Interviewer: A tryptophan near the end of the target chain lies against several of our nanobody's side chains. The target is a metal-sulfur cluster assembly factor from Anaerolineae.

Target sequence: MTGLGSYSETKIERGEVEAIREALRGVFDPEIGMSVVDLGLIREIIPTEEGVEIKMILTTPFCPLASLMVSQVQSAAESAVDRPVKVTLGTEPWHPSMMSREWPA

Starting nanobody, numbered sequentially: QVQLVESGGGLVQPGGSLRLSCAASGFTISDYLIGWYRQAPGKQRELVARFFGGDRKYYADSVKGRFTISGDNAKNTVYLQMNSLKPEDTAVYYCNAIDLYSYTSGGYPHYWGQGTQVTVSS

Predicted structure:
């Protein structure tokens, strides 16, 4: 149960989350012009046995480009890791207070 | 009526400094996402620095350590202090403001100034 893989898998999972987050800094909200990461649109990045799950929201409830943005997030994340990525939209309303407190240097 | 007016551009030698100002009227700068953009001849407009809430600041890699964005709420003005200027910084600089609290069916309102020319040359 406690074999070599459990410690390595946890470290690999943190590396995956960081790699995905970095790739997602290249995905921009077309209206505001900030990355989905800086806007706080990426709510969770969850490594699982099957792959990685990403939960995201949008800056507007009526975004006609929702499917495109989901697709861009999925493609960028899949470029960063060797495992399948599933992206789901949440219903949490976005608020400017959700923006990252630490903008990239 | 919302307006942004840039000033402070000019001709300066390499290594010199300039301070750009973006004076806002018709809104309070503390409520807006403020950005400085620049556009060199034949190039796309690019983000240089961004400012929100007095404490969130972003700088493009090409200007980090040389440029500083700041605000003065009493004067309703945002500044871009540009130090160690290089010929590559030559561009028209634009101030931009986005109202993140006034969502409409057409999106968040965006406002641009007229631009101010910065020329860095020997």
């Amino acid at each position: 149960m406690t074999g070599l893989g459990s410690y390595s898998e946890t470290k690999i999972e943190r590396g995956e989350v960081e790699a995905i987050r970095e790739a997602l800094r290249g995905v921009f909200d077309p209206e505001i012009g900030m990355s989905v990461v800086d806007l706080g649109l990426i709510r969770e990045i969850i490594p699982t046995e099957e792959g990685v799950e990403i939960k995201m929201i949008l800056t507007t409830p009526f975004c006609p480009l929702a499917s495109l943005m989901v697709s861009q997030v999925q493609s960028a994340a899949e470029s960063a890791v060797d495992r399948p990525v599933k992206v789901t939209l949440g219903t949490e309303p976005w608020h400017p207070s959700m923006m990252s407190r630490e903008w990239p240097a | 009526q919302v307006q942004l007016v840039e000033s402070g551009g000019g001709l300066v030698q390499p290594g010199g400094s300039l301070r750009l100002s973006c004076a806002a009227s018709g809104f309070t700068i503390s409520d807006y996402l403020i950005g400085w953009y620049r556009q060199a001849p034949g190039k796309q407009r690019e983000l240089v620095a961004r400012f929100f809430g007095g404490d969130r600041k972003y700088y493009a890699d090409s200007v980090k350590g040389r440029f500083t964005i700041s605000g003065d709420n009493a004067k309703n003005t945002v500044y871009l202090q540009m130090n160690s200027l290089k010929p590559e910084d030559t561009a028209v600089y634009y101030c931009n403001a986005i109202d993140l609290y006034s969502y409409t069916s057409g999106g968040y309102p965006h406002y641009w100034g007229q631009g101010t020319q910065v020329t860095v040359s020997s």

How do they meet?

Designer: That tryptophan, target W103, meets CDR1 and CDR2, while CDR3 covers target E31, I32, T59 to P61, and W94. All structures and outcomes here are computed, with each verdict coming from a predicted interface's score rather than an experiment.

Interviewer: Take the binder edits R56Y, Y58L, G107E and Y108T. In CDR2, R56 and Y58 contact target W103. In CDR3, G107 grazes target E31, and Y108 hydrogen-bonds to E31 and T59.

Designer: This mutant is far inferior to the start by the score. It has no reliable pose, and no single edit can be blamed.

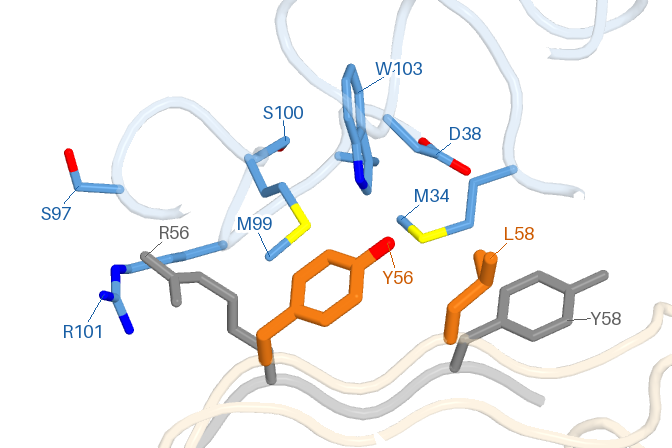
R56Y and Y58L near target R101 and W103, with old side chains gray, new ones orange and target residues blue. These views use one predicted model apiece and draw its polar contacts as dashes; a bond that most other predictions lack is treated as absent in the text.

Interviewer: What about F52S? That CDR2 ring rests on target M99 and W103.

Designer: It is predicted to impair binding severely. The binder's placement becomes uncertain, perhaps because serine cannot cover that hydrophobic patch.

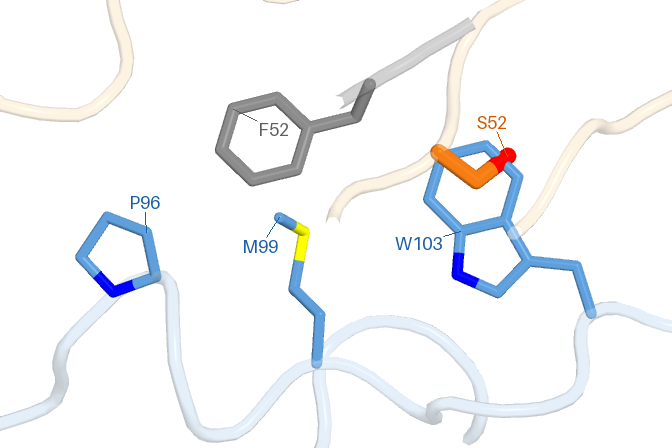
F52S, laid onto the earlier pose, beside target P96, M99 and W103.

Interviewer: And G107R, where glycine just reaches target E31?

Designer: Predicted binding is about unchanged. Arginine also only grazes E31, so the opposite charges apparently form no useful pair.

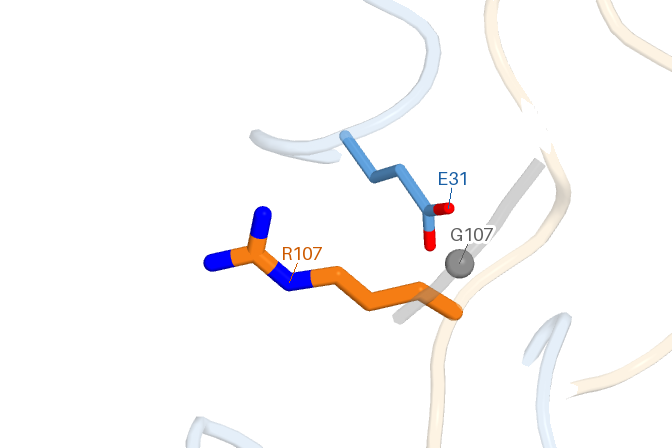
G107R beside target E31.

Interviewer: R56S replaces an arginine that bonds to target S100's backbone and lies against R101 and W103.

Designer: This is a better predicted binder and becomes the working design. The pose shifts, with serine skimming target P96, S97 and M99, and binder L33 moving onto target I32 and M99. Relieving repulsion from R101 may help in this setting.

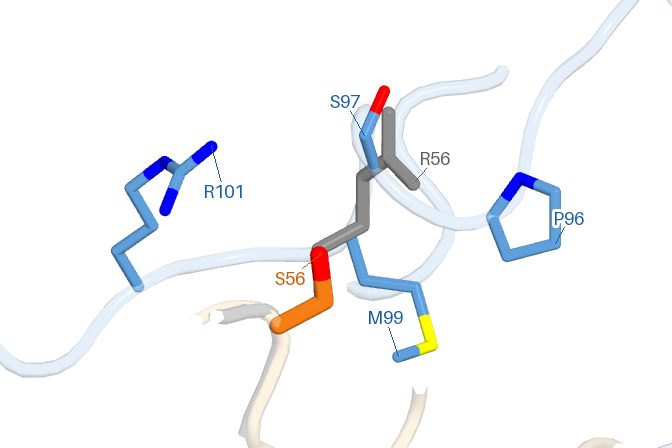
R56S near target P96, S97, M99 and R101, with the old binder laid onto the new pose.

Interviewer: Now Y58S, Y103H, G107E and Y108H. Binder Y58 currently touches target M34 and D38. In CDR3, Y103 meets target T60, G107 grazes E31, and Y108 contacts E31, I32 and T59.

Designer: The mutant is superior by the score, so all four carry forward. In another shifted pose, S58 meets target W103 and P104, H103 covers T60 and P61, and H108 hydrogen-bonds to E31 and T59. E107 makes only glancing contact. Smaller side chains may seat better, but the credit cannot be divided.

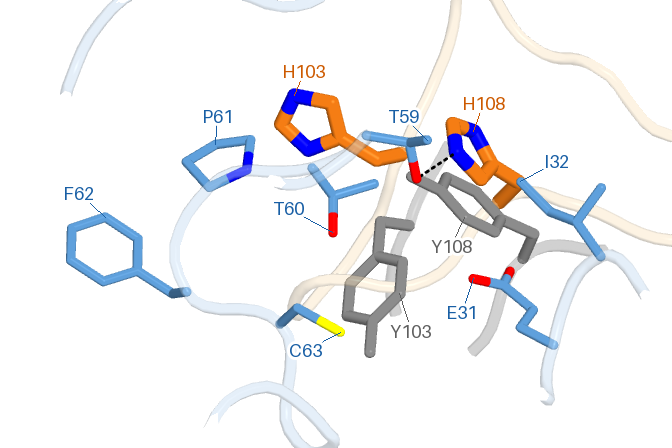
Y108H and Y103H near target E31, I32 and T59 to C63.

Interviewer: What of R50K, S58T, Y59G and G106S? In CDR2, R50 bonds to target I32's backbone, R50 and S58 touch W103, and Y59 grazes A105. The backbone of CDR3's G106 bonds to target T60.

Designer: The score is about level, and the working design stays. Both hydrogen bonds survive. New contact between binder S105 and target F62 may offset lost packing against W103.

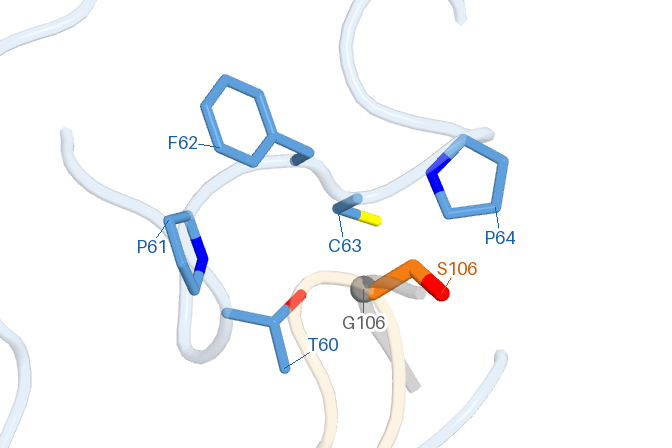
G106S beside target T60 to P64.

Interviewer: S105W enlarges a CDR3 serine that brushes target F62 and P64.

Designer: That gives a poorer predicted binder. Tryptophan hardly reaches P64, and the contacts don't explain the decline.

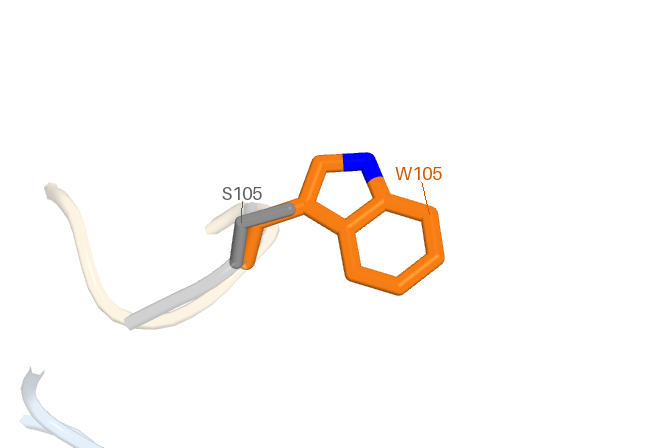
S105W, with no target residue close enough to draw.

Interviewer: And L33Y, where CDR1's leucine leans on target W103?

Designer: By the score, it is far inferior. Tyrosine touches target M34 and W103, but binder R50 loses its bond to I32, and binder D55 its salt bridge to R101. The larger ring probably disturbs neighbouring contacts.

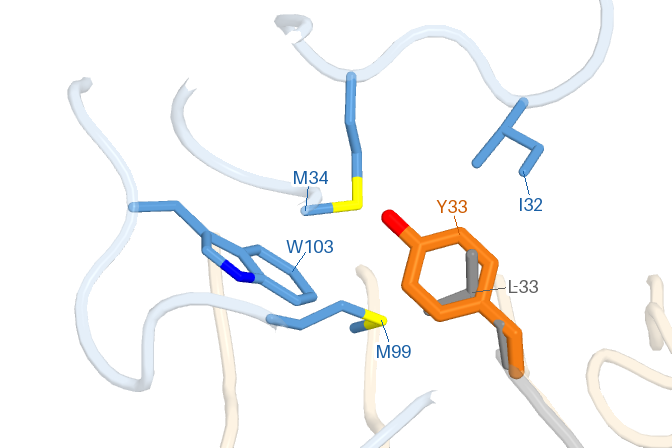
L33Y among target I32, M34, M99 and W103.

Interviewer: L100F changes the CDR3 leucine nestled against target W94, P96 and M99.

Designer: The edit is predicted to impair binding. Phenylalanine keeps only P96, and the pose shifts, costing CDR2 contacts with M99 and W103. The ring seems a poorer fit.

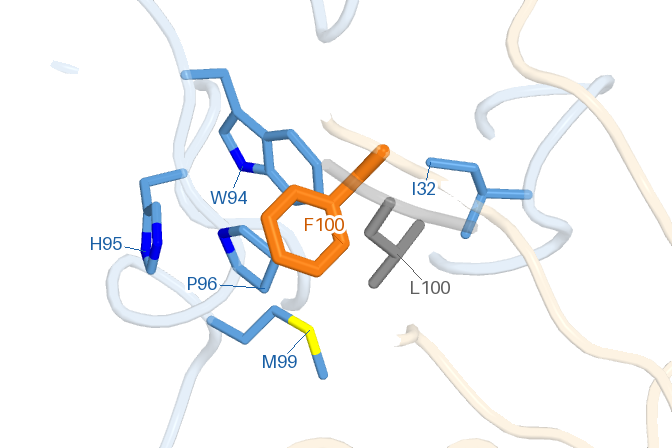
L100F near target W94, P96 and M99.

Interviewer: How about F52L? The ring now lies on target P96 and M99.

Designer: It is inferior by the score. Leucine reaches target M99 and W103, but a broad aromatic face may cover this patch better.

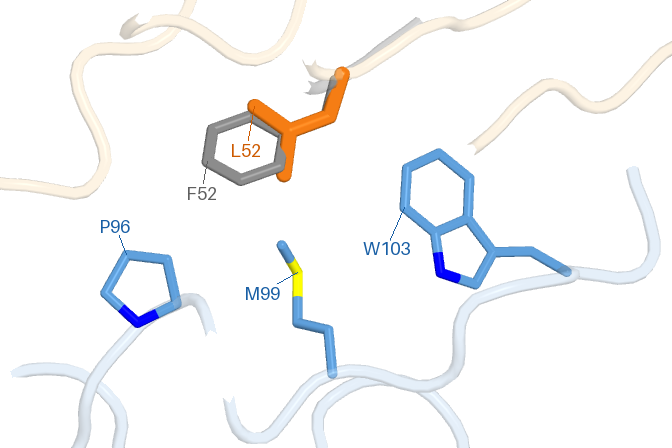
F52L beside target P96, M99 and W103.

Interviewer: S58W replaces the serine against target W103 and P104.

Designer: The result is a poorer predicted binder. Tryptophan instead meets target M34 and hydrogen-bonds to D38, while binder S56 loses W103 and binder L100 loses M99. Those losses plausibly outweigh the gains.

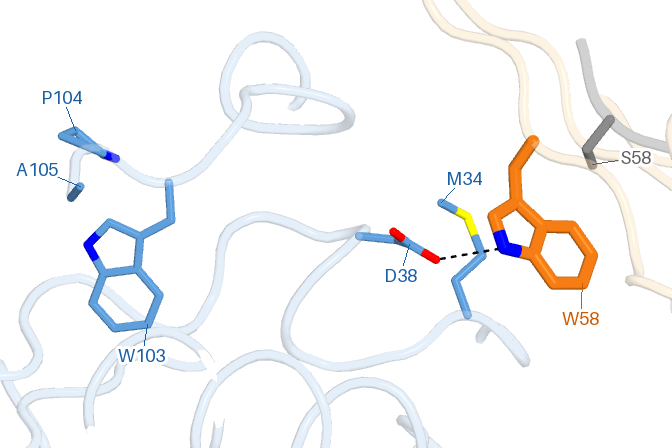
S58W among target M34, D38, W103 and P104.

Interviewer: And Y59W, where tyrosine scarcely reaches target A105?

Designer: Predicted binding holds steady, and the edit is not kept. Tryptophan gains target P104 while binder S58 loses W103, possibly an even trade.

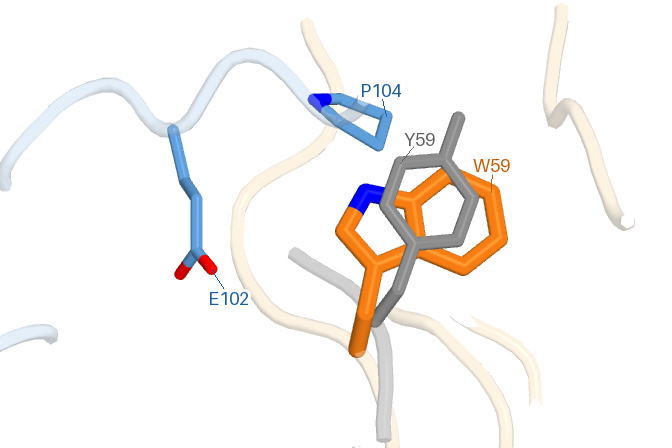
Y59W near target E102 and P104, with the old binder laid onto the new pose.

Interviewer: S56R puts arginine back where serine now touches target W103.

Designer: It is predicted to improve binding and joins the working design. Arginine again bonds to target S100's backbone and lies along R101 and W103. Since removing it helped earlier, its value apparently depends on the four edits adopted in between.

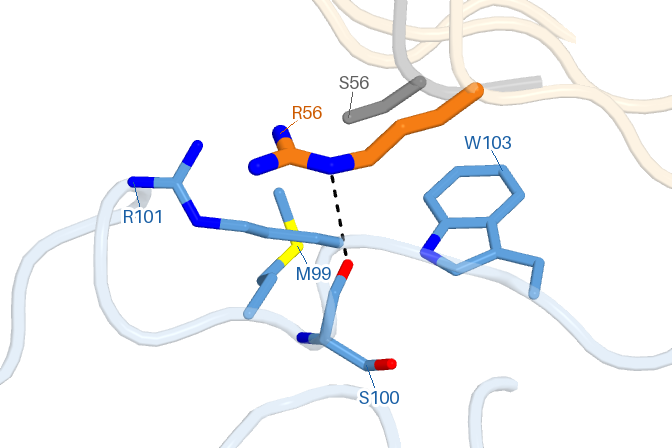
S56R beside target S100, R101 and W103.

Interviewer: T104I alters a CDR3 residue with no lasting target contact.

Designer: The score is much the same, so threonine stays. Isoleucine makes no lasting contact either, which likely explains it.

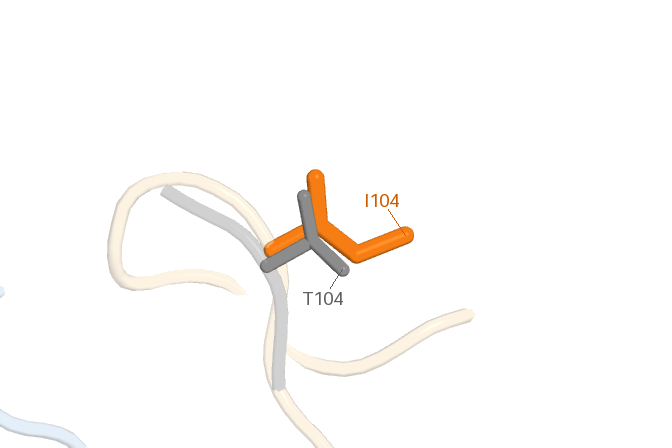
T104I, with no target residue close enough to draw.

Interviewer: What about L100D? Leucine now touches target I32, W94 and M99.

Designer: This mutant is a far poorer predicted binder. Aspartate holds no stable contact, and the pose shifts. Burying a charge among those nonpolar side chains is probably too costly.

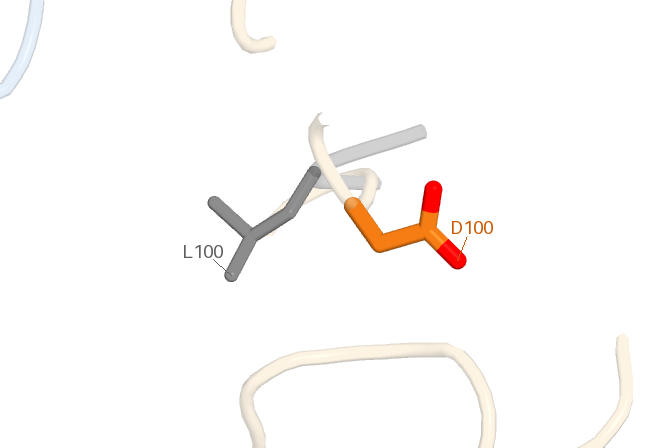
L100D, with the old binder laid onto the new pose and no target residue close enough to draw.

Interviewer: Consider R50V, F52W, R56K and H103E. The three CDR2 residues touch target W103, both arginines bond to target backbone, and binder H103 covers target T60 and P61.

Designer: Together they are predicted to impair binding greatly. The arginines' hydrogen bonds vanish, and of the four only K56 touches W103. Those losses may matter, though no edit is isolated here.

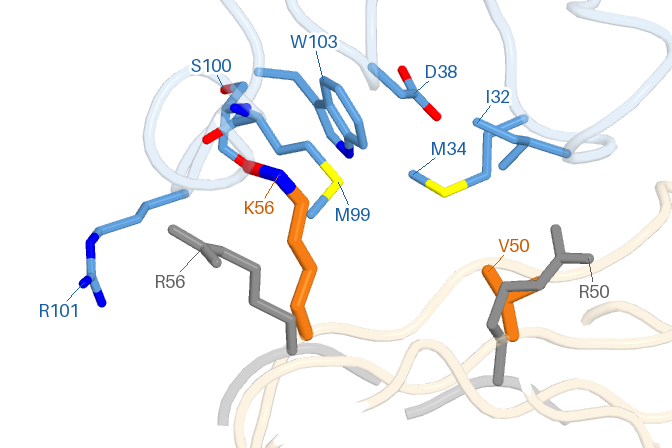
R56K and R50V near target I32, M34, S100 and W103.

Interviewer: How does L100F fare in this working design, with leucine on target I32, W94 and M99?

Designer: Here it is far inferior by the score. Phenylalanine keeps those partners and adds P96, so the contacts don't explain it. Shape may matter more than added surface.

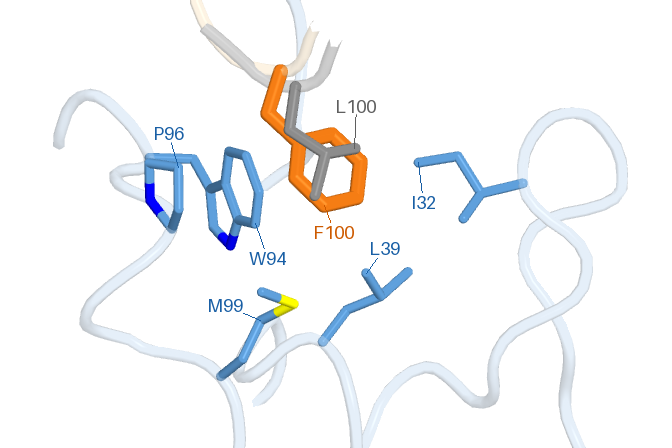
L100F among target I32, W94, P96 and M99.

Interviewer: And R50I? Arginine bonds to the backbone of target I32 and G33 and rests on M34 and W103.

Designer: A much poorer predicted binder results. Isoleucine keeps the packing but cannot make the hydrogen bonds, suggesting that they matter in this pose.

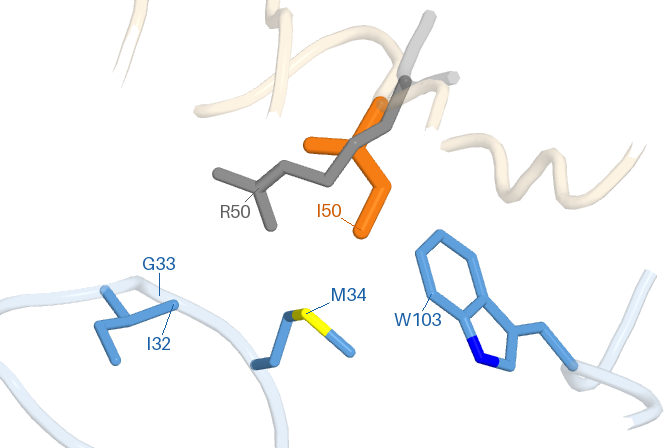
R50I beside target I32, G33, M34 and W103.

Interviewer: Which design is best overall?

Designer: The one carrying Y58S, Y103H, G107E and Y108H, with R56 restored. It is far superior to the start by the score, with a confidently predicted interface.

Final sequence: QVQLVESGGGLVQPGGSLRLSCAASGFTISDYLIGWYRQAPGKQRELVARFFGGDRKSYADSVKGRFTISGDNAKNTVYLQMNSLKPEDTAVYYCNAIDLYSHTSGEHPHYWGQGTQVTVSS

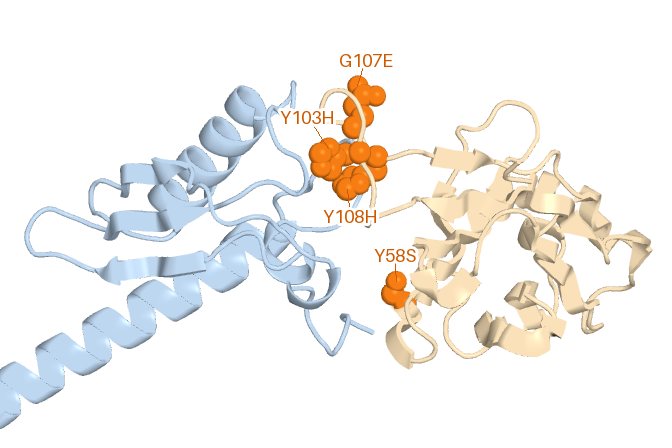
The final complex, target pale blue and binder pale orange, with side chains that differ from the start as orange spheres.

Interviewer: So what does this target want?

Designer: The predictions favor closely fitted hydrophobic side chains: binder L33 against target M34 and W103, aromatic F52 over P96, M99 and W103, and aliphatic L100 against I32, W94 and M99. They also favor long hydrogen-bond donors reaching target backbone, from binder R50 and, depending on context, R56. A small residue at binder position 58 and histidines at 103 and 108, along target T59 to P61, are favored as a group with E107.

On the binder, they argue against added bulk at 33, tryptophan at 58 or 105, shrinking F52, a nonpolar residue at 50, and phenylalanine or aspartate at 100.